Nanobody swaps against a bacterial Mrr-like N-terminal domain

This site asks a binder to cover a largely helical patch of leucine, isoleucine, methionine and alanine side chains while also accommodating the acidic, basic and amide groups among them. The target is a bacterial restriction system protein containing an Mrr-like N-terminal domain, and the binder is a 125-residue nanobody.

Target sequence: MTIPDYQTLMLPVLAIAAEGETRVPLVADKIANMVGLTEEEREQMLPSGKQRLLHNRIHWAKFYMTKAGLIKSPKRGLFIATDAGRTLLAKQPTSIDVELLKSYPTFVEFYGAASSGALSIETP

Starting nanobody: EVQLVESGGGVVQPGGSLRLSCAASGFRLSISMMYWYRQAAGIERELIASIFPGGLTRYVDSVKGRFTISRDNSENTMYLQMNSLRAEDTGLYYCAKDTGRATYRLILRGEGLYWGQGTLVTVSS

Backbone model:
């Protein structure tokens, strides 16, 4: 299996965060087993060598959902689903992607500012 | 509170089929990591099938191709369809819900889970 992109990871990341406070290393462990990654795939690094690819993509999924108000960080290194995140999950979506996030006003404000160049944000 | 109730066990001849059910309450099954385990006499519980949010499934080799895990979100119920049953499939079958707080290594040991009471499957000629 290849490592899923950050949009594919949004649903499983949110679902795990809805169970309670979690952290990226635990989420990575569960997702790696969910998709059946080999040890080699789990250890695959970004070209920079500074971060595992899976962890990086989970961080981007978390970041975008945070901008949509679906996830919050009560402490450094911890995150949990918000009531909005739980409400989305209650609708039993088959996937979560940027197009779905555009239905959240706080995400549209973030995404619009990034698109207009008002913020210097690298694309994920 | 999380509750899991298994049903559908019984006596069946080799080559036969059974469908087990796991009725869930206190949580939404569709967004949970859920498992089937079995336990033969004198052996530790064995994880045999998993279903994840979004519908992805995984099986151990000994049941792959014979067992199918599925769910009905409107009934909040998980199923295990067991075909081509063999004598070695005899045992107690449990459904389990991941708490979300334990690593996969601990889950393989049966830790970090909410458990049902089990349903007995007997495969005999």
């Amino acid at each position: 299996m290849t490592i899923p992109d950050y949009q594919t990871l949004m649903l499983p990341v949110l679902a795990i965060a809805a169970e309670g406070e979690t952290r990226v290393p635990l989420v990575a462990d569960k997702i790696a087993n969910m998709v059946g990654l080999t040890e080699e795939e789990r250890e695959q690094m970004l070209p920079s060598g500074k971060q595992r690819l899976l962890h990086n993509r989970i961080h981007w999924a978390k970041f975008y959902m945070t901008k949509a108000g679906l996830i919050k960080s009560p402490k450094r290194g911890l995150f949990i689903a918000t009531d909005a995140g739980r409400t989305l999950l209650a609708k039993q979506p088959t996937s979560i992607d940027v197009e779905l996030l555009k239905s959240y006003p706080t995400f549209v404000e973030f995404y619009g500012a990034a698109s207009s160049g008002a913020l210097s944000i690298e694309t994920p | 509170e999380v509750q899991l109730v298994e049903s559908g066990g019984g006596v069946v001849q080799p080559g036969g089929s059974l469908r087990l059910s796991c009725a869930a309450s206190g949580f939404r099954l569709s967004i949970s990591m859920m498992y089937w385990y079995r336990q033969a006499a004198g052996i530790e519980r064995e994880l045999i099938a998993s279903i994840f949010p979004g519908g992805l499934t995984r099986y151990v080799d000994s049941v792959k191709g014979r067992f199918t895990i599925s769910r009905d979100n409107s009934e909040n119920t998980m199923y295990l369809q067991m075909n081509s049953l063999r004598a070695e499939d005899t045992g107690l079958y449990y459904c389990a819900k991941d708490t979300g707080r334990a690593t996969y290594r601990l889950i393989l040991r049966g830790e970090g889970l909410y458990w049902g009471q089990g349903t007995l499957v007997t495969v005999s000629s």

Residues are numbered sequentially along each chain, not by an antibody scheme. Structures and outcomes are computed rather than measured, with each effect drawn from comparing predicted interfaces.

At the start, the binder's CDR1 lies against target Ile16, Lys30, Leu89, Ala90 and Gln92, while CDR2 covers target Ala15 and Met34 to Gly36. In CDR3, binder Lys97 and Asp98 form salt bridges with target Glu19 and Lys30, respectively. Each round alters the working design, meaning the best so far, and swaps carry forward only where stated.

1. With p.Gly100Ala installed, the nanobody is predicted to be an inferior binder. Binder Gly100 in CDR3 only grazes target Glu19, Leu26 and Lys30, and the alanine variant has no reliable placement on the target. The loop may need glycine's small size or backbone freedom.

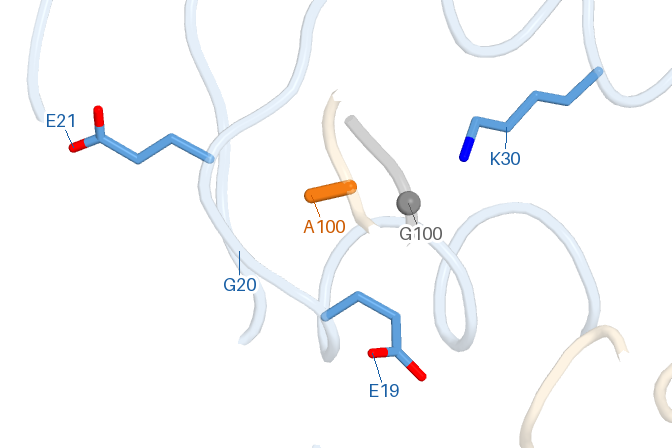
The p.Gly100Ala swap, with the old side chain gray, the new one orange, and target Glu19, Gly20, Glu21 and Lys30 blue. Throughout, dashed lines are the polar contacts of just the one model drawn; the text follows the consensus of the predictions, so the two can differ.

2. For p.Leu56Ile with p.Asp98Arg, the predicted binding verdict is unfavorable. Binder residue 56 in CDR2 keeps target Val35 but trades Met34 for Pro4 and Thr8. Binder Arg98 finds no steady partner, whereas aspartate pairs with target Lys30. The whole nanobody shifts, gaining contact with target Gln92 and Val35 and losing packing on Ala15, Lys30 and Leu89. Charge reversal beside a lysine is a plausible cause, but neither swap is isolated.

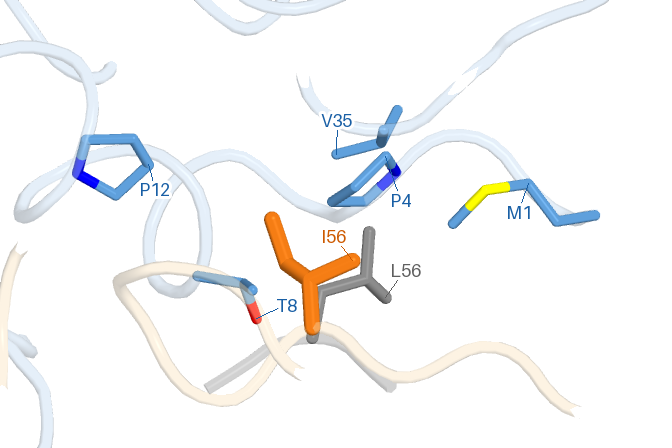
The p.Leu56Ile swap near target Pro4, Thr8 and Val35, with the old binder laid onto the new pose.

3. Setting p.Ser32Tyr against the working design, predicted binding strongly favors the working design. Binder Ser32 in CDR1 lightly touches target Glu19, and with tyrosine the binding arrangement becomes uncertain. There may be too little room for an aromatic ring.

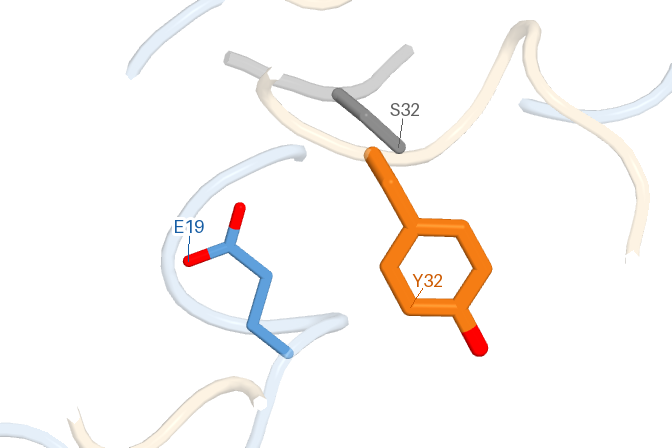
The p.Ser32Tyr swap beside target Glu19.

4. The pair p.Arg28Trp and p.Thr99Arg is predicted to roughly preserve the working design's affinity. Binder residue 28 in CDR1 gives up packing on target Ala90 and only brushes Gln92, while binder Ser30 gains a hydrogen bond to that glutamine. Binder Arg99, like the threonine, hardly reaches target Glu19, so its charge yields no salt bridge. Neither swap is kept.

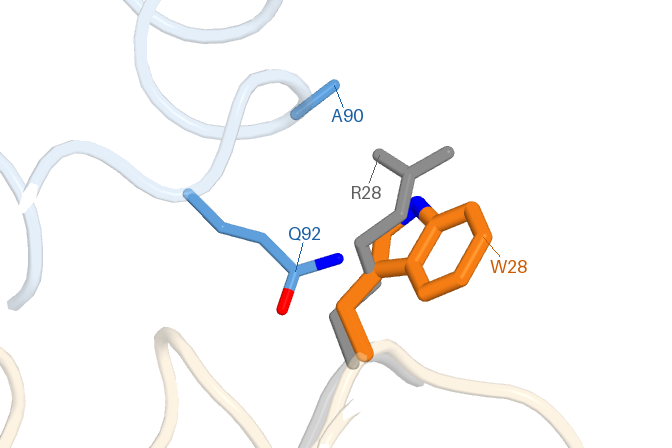
The p.Arg28Trp swap with target Ala90 and Gln92.

5. With p.Phe52Leu and p.Gly54Asn installed, the nanobody is expected to be a far inferior binder. In CDR2, Phe52 rests on target Met34 and Gly54 skims target Leu11, but the variant cannot be placed with confidence. Either losing the favorable pairing of an aromatic ring with methionine or crowding the glycine position could be responsible.

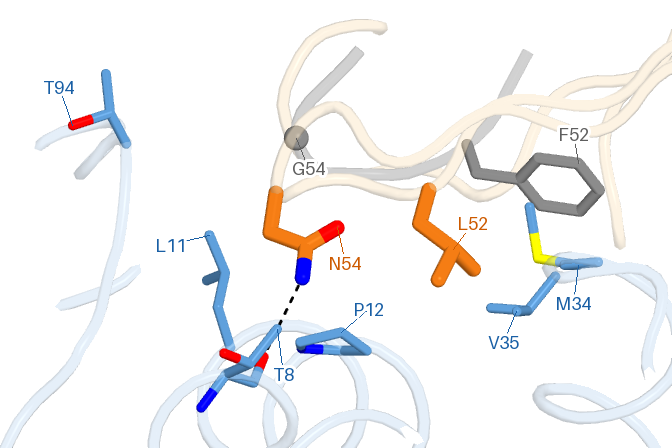
The p.Phe52Leu and p.Gly54Asn swaps near target Leu11, Pro12, Met34 and Val35.

6. Looking at p.Ile31Val, the computed binding verdict is unfavorable. Binder residue 31 in CDR1 still packs against target Leu89 despite losing a carbon. The hydrogen bond to target Gln92 passes from binder framework Asn73 to binder Ser30, and binder Pro53 picks up target Leu11. These mixed changes do not clearly explain the decline.

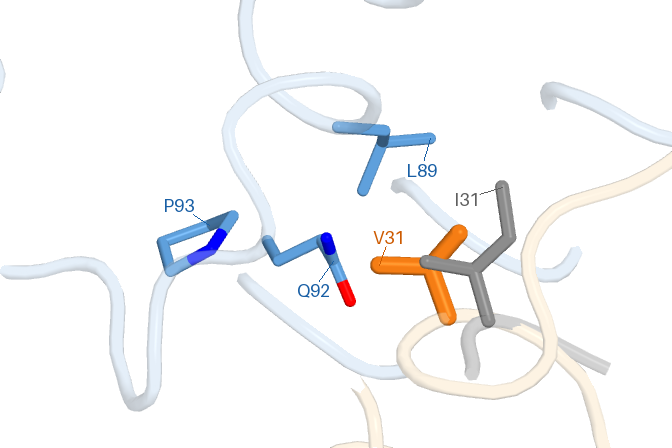
The p.Ile31Val swap with target Leu89, Gln92 and Pro93.

7. Between p.Arg58Leu and the working design, the working design has a large advantage in predicted binding. Binder Arg58 in CDR2 lies along target Met34 and Gly36, whereas the leucine variant has no dependable pose. Arginine's reach and polar tip may suit this helix end better than a shorter, branched hydrocarbon.

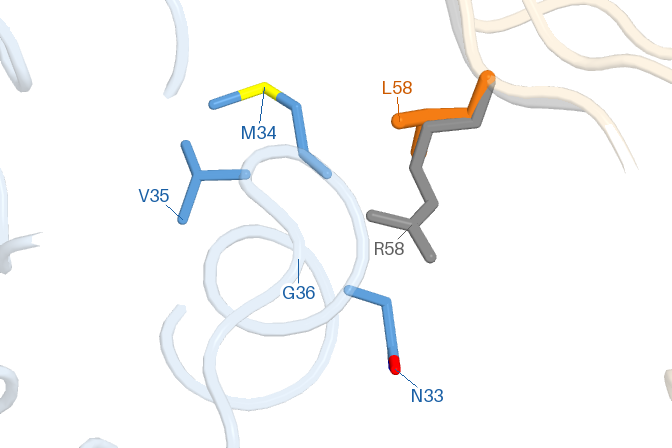
The p.Arg58Leu swap near target Asn33 to Gly36, with the variant laid onto the earlier design's pose.

8. Compared with the working design, p.Gly100Asp is predicted to reduce affinity sharply. The binder glycine's faint contacts with target Glu19, Leu26 and Lys30 give way to an unresolved binding arrangement. Since alanine also fares poorly, a side chain may itself be the problem, perhaps compounded by repulsion from target Glu19.

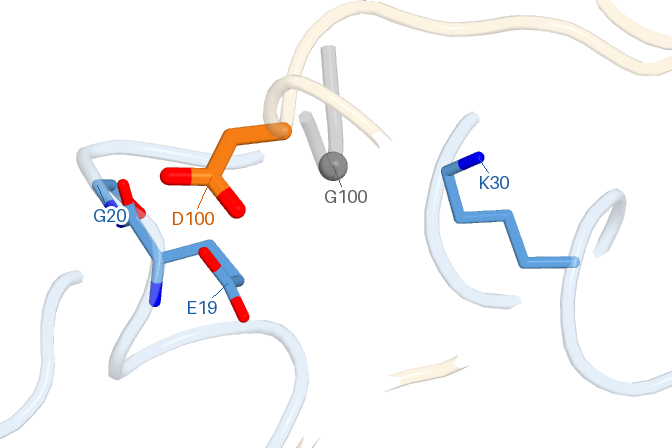
The p.Gly100Asp swap near target Glu19, Gly20 and Lys30, with the variant laid onto the earlier design's pose.

9. With p.Met33Leu installed, the nanobody is predicted to be a much poorer binder. Binder Met33 in CDR1 presses on target Ile16 and Lys30, and no convincing pose emerges with leucine. Both residues are hydrophobic, which suggests that shape or reach matters here.

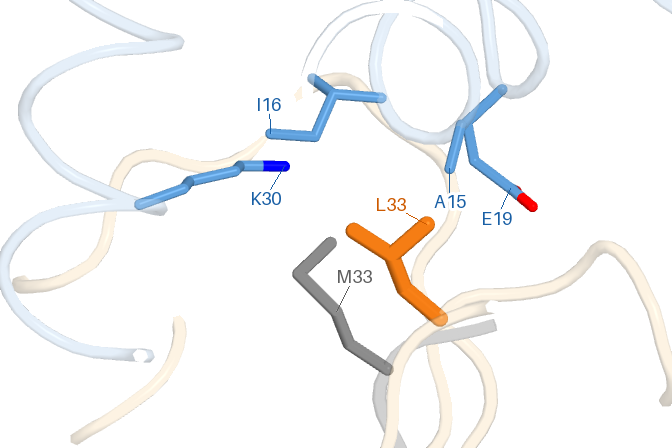
The p.Met33Leu swap with target Ala15, Ile16, Glu19 and Lys30.

10. For p.Ser30Leu with p.Tyr104Lys, the modelled binding verdict is strongly unfavorable. Binder Ser30 sits against target Gln92, while binder Tyr104 in CDR3 makes a backbone hydrogen bond with target Asp29 and covers target Asn33. The variant's placement is uncertain. Added bulk in CDR1, the lost ring in CDR3, or both could account for this.

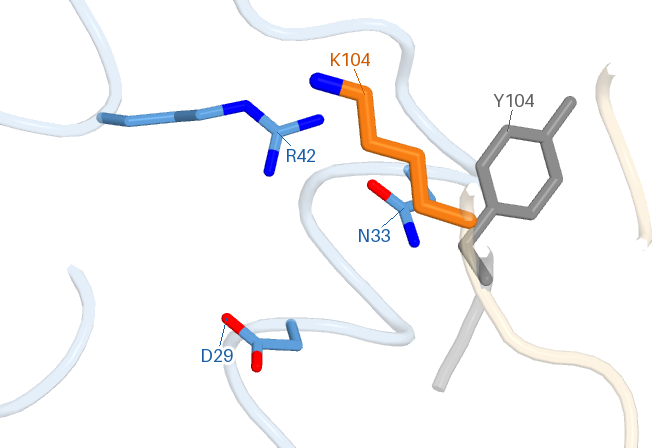
The p.Tyr104Lys swap with target Asp29, Asn33 and Arg42.

11. Setting p.Met33Phe against the working design, predicted binding favors the variant. Binder Phe33 retains packing on target Ile16, though not on Lys30 in this model, and binder Ser30 replaces Asn73 as the hydrogen-bond partner of target Gln92. A broad, rigid ring may fit this surface better than flexible methionine or branched leucine. The swap carries forward.

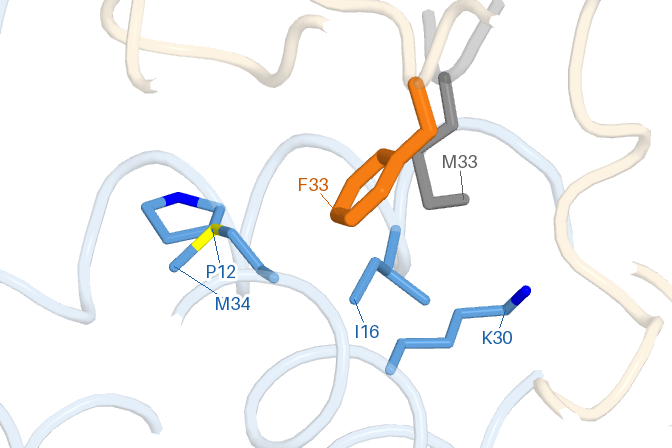
The p.Met33Phe swap with target Pro12, Ile16, Lys30 and Met34.

12. Together, p.Arg101Gly and p.Ala102Val are predicted to reduce affinity greatly relative to the working design. In CDR3, Arg101 hydrogen-bonds to the backbone of target Glu21, and Ala102 makes a backbone hydrogen bond with target Lys30. Afterward, Gly101 merely skims target Leu26, and Val102 target Leu26 and Lys30. Losing these polar anchors probably matters, though the swaps' shares cannot be separated.

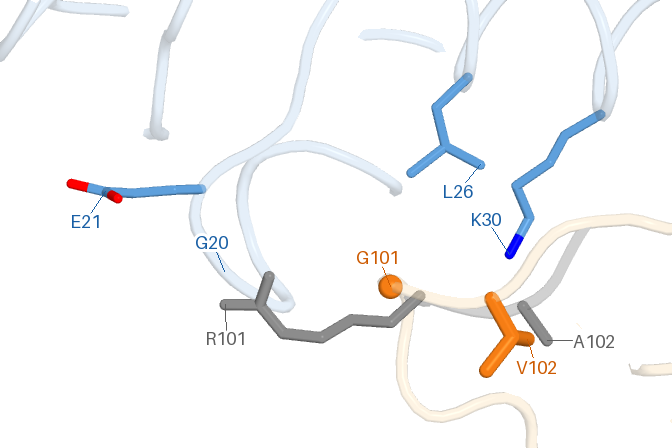
The p.Arg101Gly and p.Ala102Val swaps with target Gly20, Glu21, Leu26 and Lys30.

13. With p.Ala102Asp installed, the nanobody is expected to be a far weaker binder. Aspartate could in principle pair with target Lys30, the partner in binder Ala102's backbone hydrogen bond, yet the variant has no trustworthy pose. This close backbone approach may leave little room for a larger, charged group.

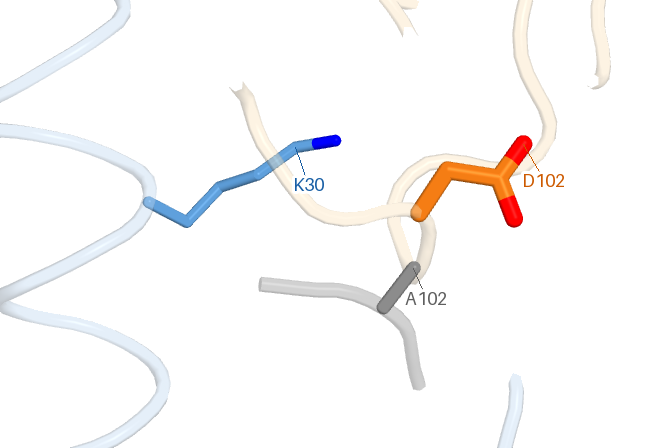
The p.Ala102Asp swap beside target Lys30.

14. Looking at p.Ile31Val with p.Leu56Ile, the predicted binding verdict is favorable. Binder Val31 stays on target Leu89, and binder Ile56 keeps target Met34 while releasing Val35, so the contacts do not explain the gain. Each swap appears in an earlier setback, but here they come together, with binder Phe33 present and Asp98 intact, which suggests that context matters. Both carry forward.

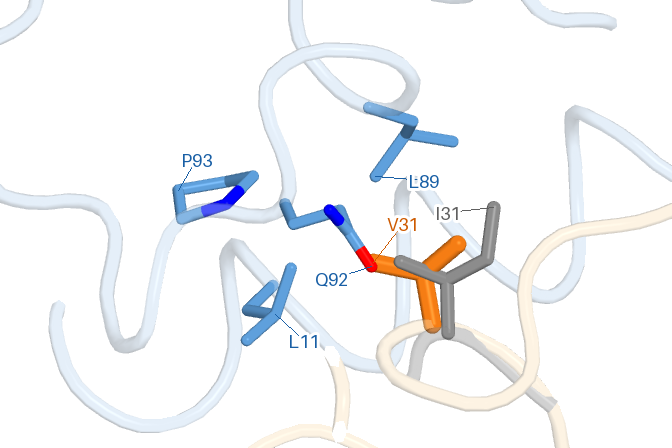
The p.Ile31Val swap with target Leu11, Leu89, Gln92 and Pro93.

15. Between p.Ser30Thr and the working design, the computed binding advantage goes to the working design. Binder Thr30 keeps serine's hydrogen bond to target Gln92 but no longer packs against it. The hydroxyl still serves, so the extra methyl group may be an awkward fit.

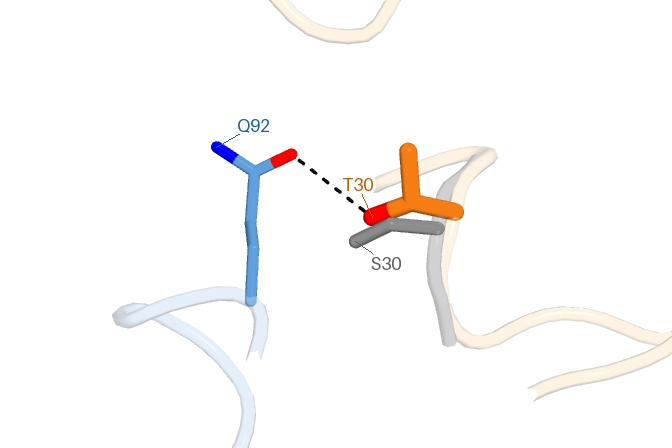
The p.Ser30Thr swap beside target Gln92.

16. Compared with the working design, p.Thr99Ile is predicted to reduce affinity by a wide margin. Binder residue 99 scarcely touches target Glu19 in either form, so the contacts offer no explanation. An effect on the shape of CDR3 is possible.

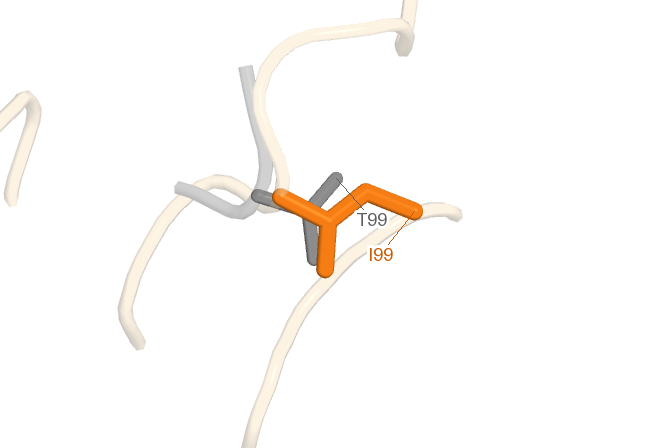
The p.Thr99Ile swap, with no target residue close enough to be drawn.

17. With p.Pro53Gly installed, the nanobody is modelled as a far inferior binder. Binder Pro53 in CDR2 nestles against target Leu11 and Ala15, while the glycine variant lacks a well-defined placement. Glycine removes both a nonpolar ring and a backbone restraint, and either loss could matter.

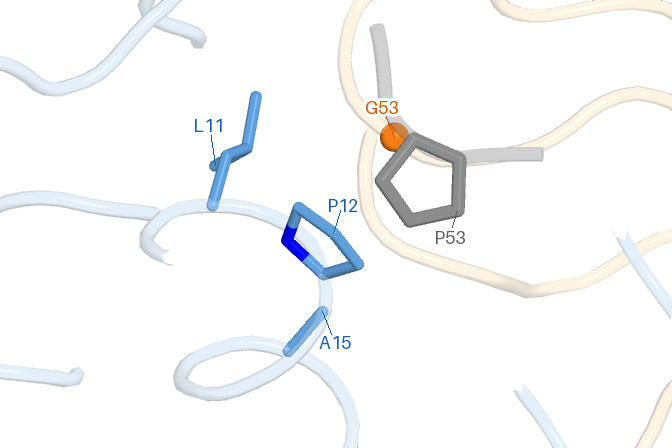
The p.Pro53Gly swap with target Leu11, Pro12 and Ala15.

18. For p.Arg28Ile, the predicted binding verdict is strongly favorable. By now binder Arg28 only brushes target Gln92, whereas Ile28 packs against target Ala90 and Gln92. Binder Ser30 loses its packing on that glutamine but keeps its hydrogen bond. A compact hydrophobic group seems to settle here better than long arginine or the bulky tryptophan of round 4. The swap is kept.

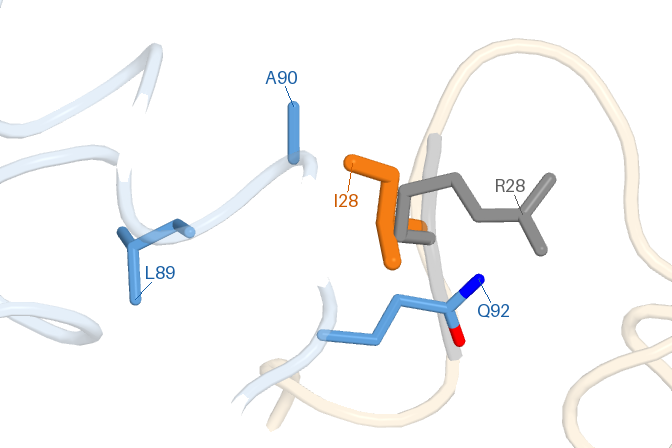
The p.Arg28Ile swap with target Leu89, Ala90 and Gln92.

The best design overall carries p.Arg28Ile, p.Ile31Val, p.Met33Phe and p.Leu56Ile. It is predicted to bind far better than the starting nanobody, and its interface is modelled with confidence.

Final nanobody: EVQLVESGGGVVQPGGSLRLSCAASGFILSVSFMYWYRQAAGIERELIASIFPGGITRYVDSVKGRFTISRDNSENTMYLQMNSLRAEDTGLYYCAKDTGRATYRLILRGEGLYWGQGTLVTVSS

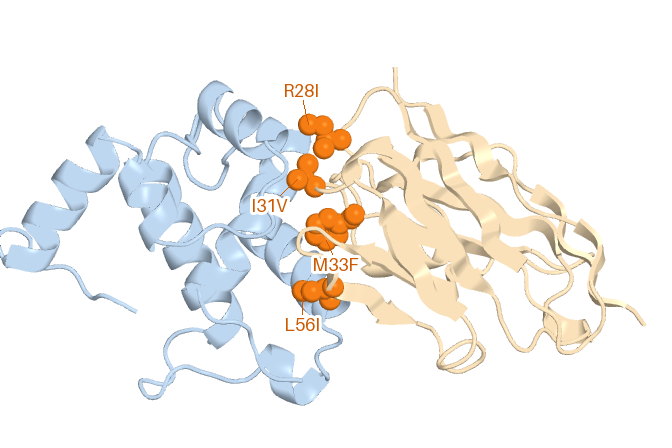
The whole final complex, with the target pale blue, the binder pale orange, and side chains that differ from the start as orange spheres.

Against this target, the predictions favor closely fitted nonpolar groups in CDR1: isoleucine at 28 against target Ala90 and Gln92, and phenylalanine at 33, which meets target Ile16, Lys30 and Met34 in the final model. Serine suits binder position 30, where it hydrogen-bonds to target Gln92. In CDR2, they favor proline at 53 over target Leu11 and Ala15, with binder Phe52, Ile56 and Arg58 gathered around target Met34. Binder Val31, on target Leu89, and binder Ile56 are supported only as a pair alongside Phe33.

In CDR3, the predictions favor keeping the polar anchors: salt bridges from Lys97 and Asp98 to target Glu19 and Lys30, and backbone hydrogen bonds linking Ala102 and Tyr104 to target Lys30 and Asp29. On the binder, they argue against replacing Gly100, and against tyrosine at 32, leucine at 33 or 58, glycine at 53, isoleucine at 99 and aspartate at 102. Even positions that hardly touch the target can be costly to change.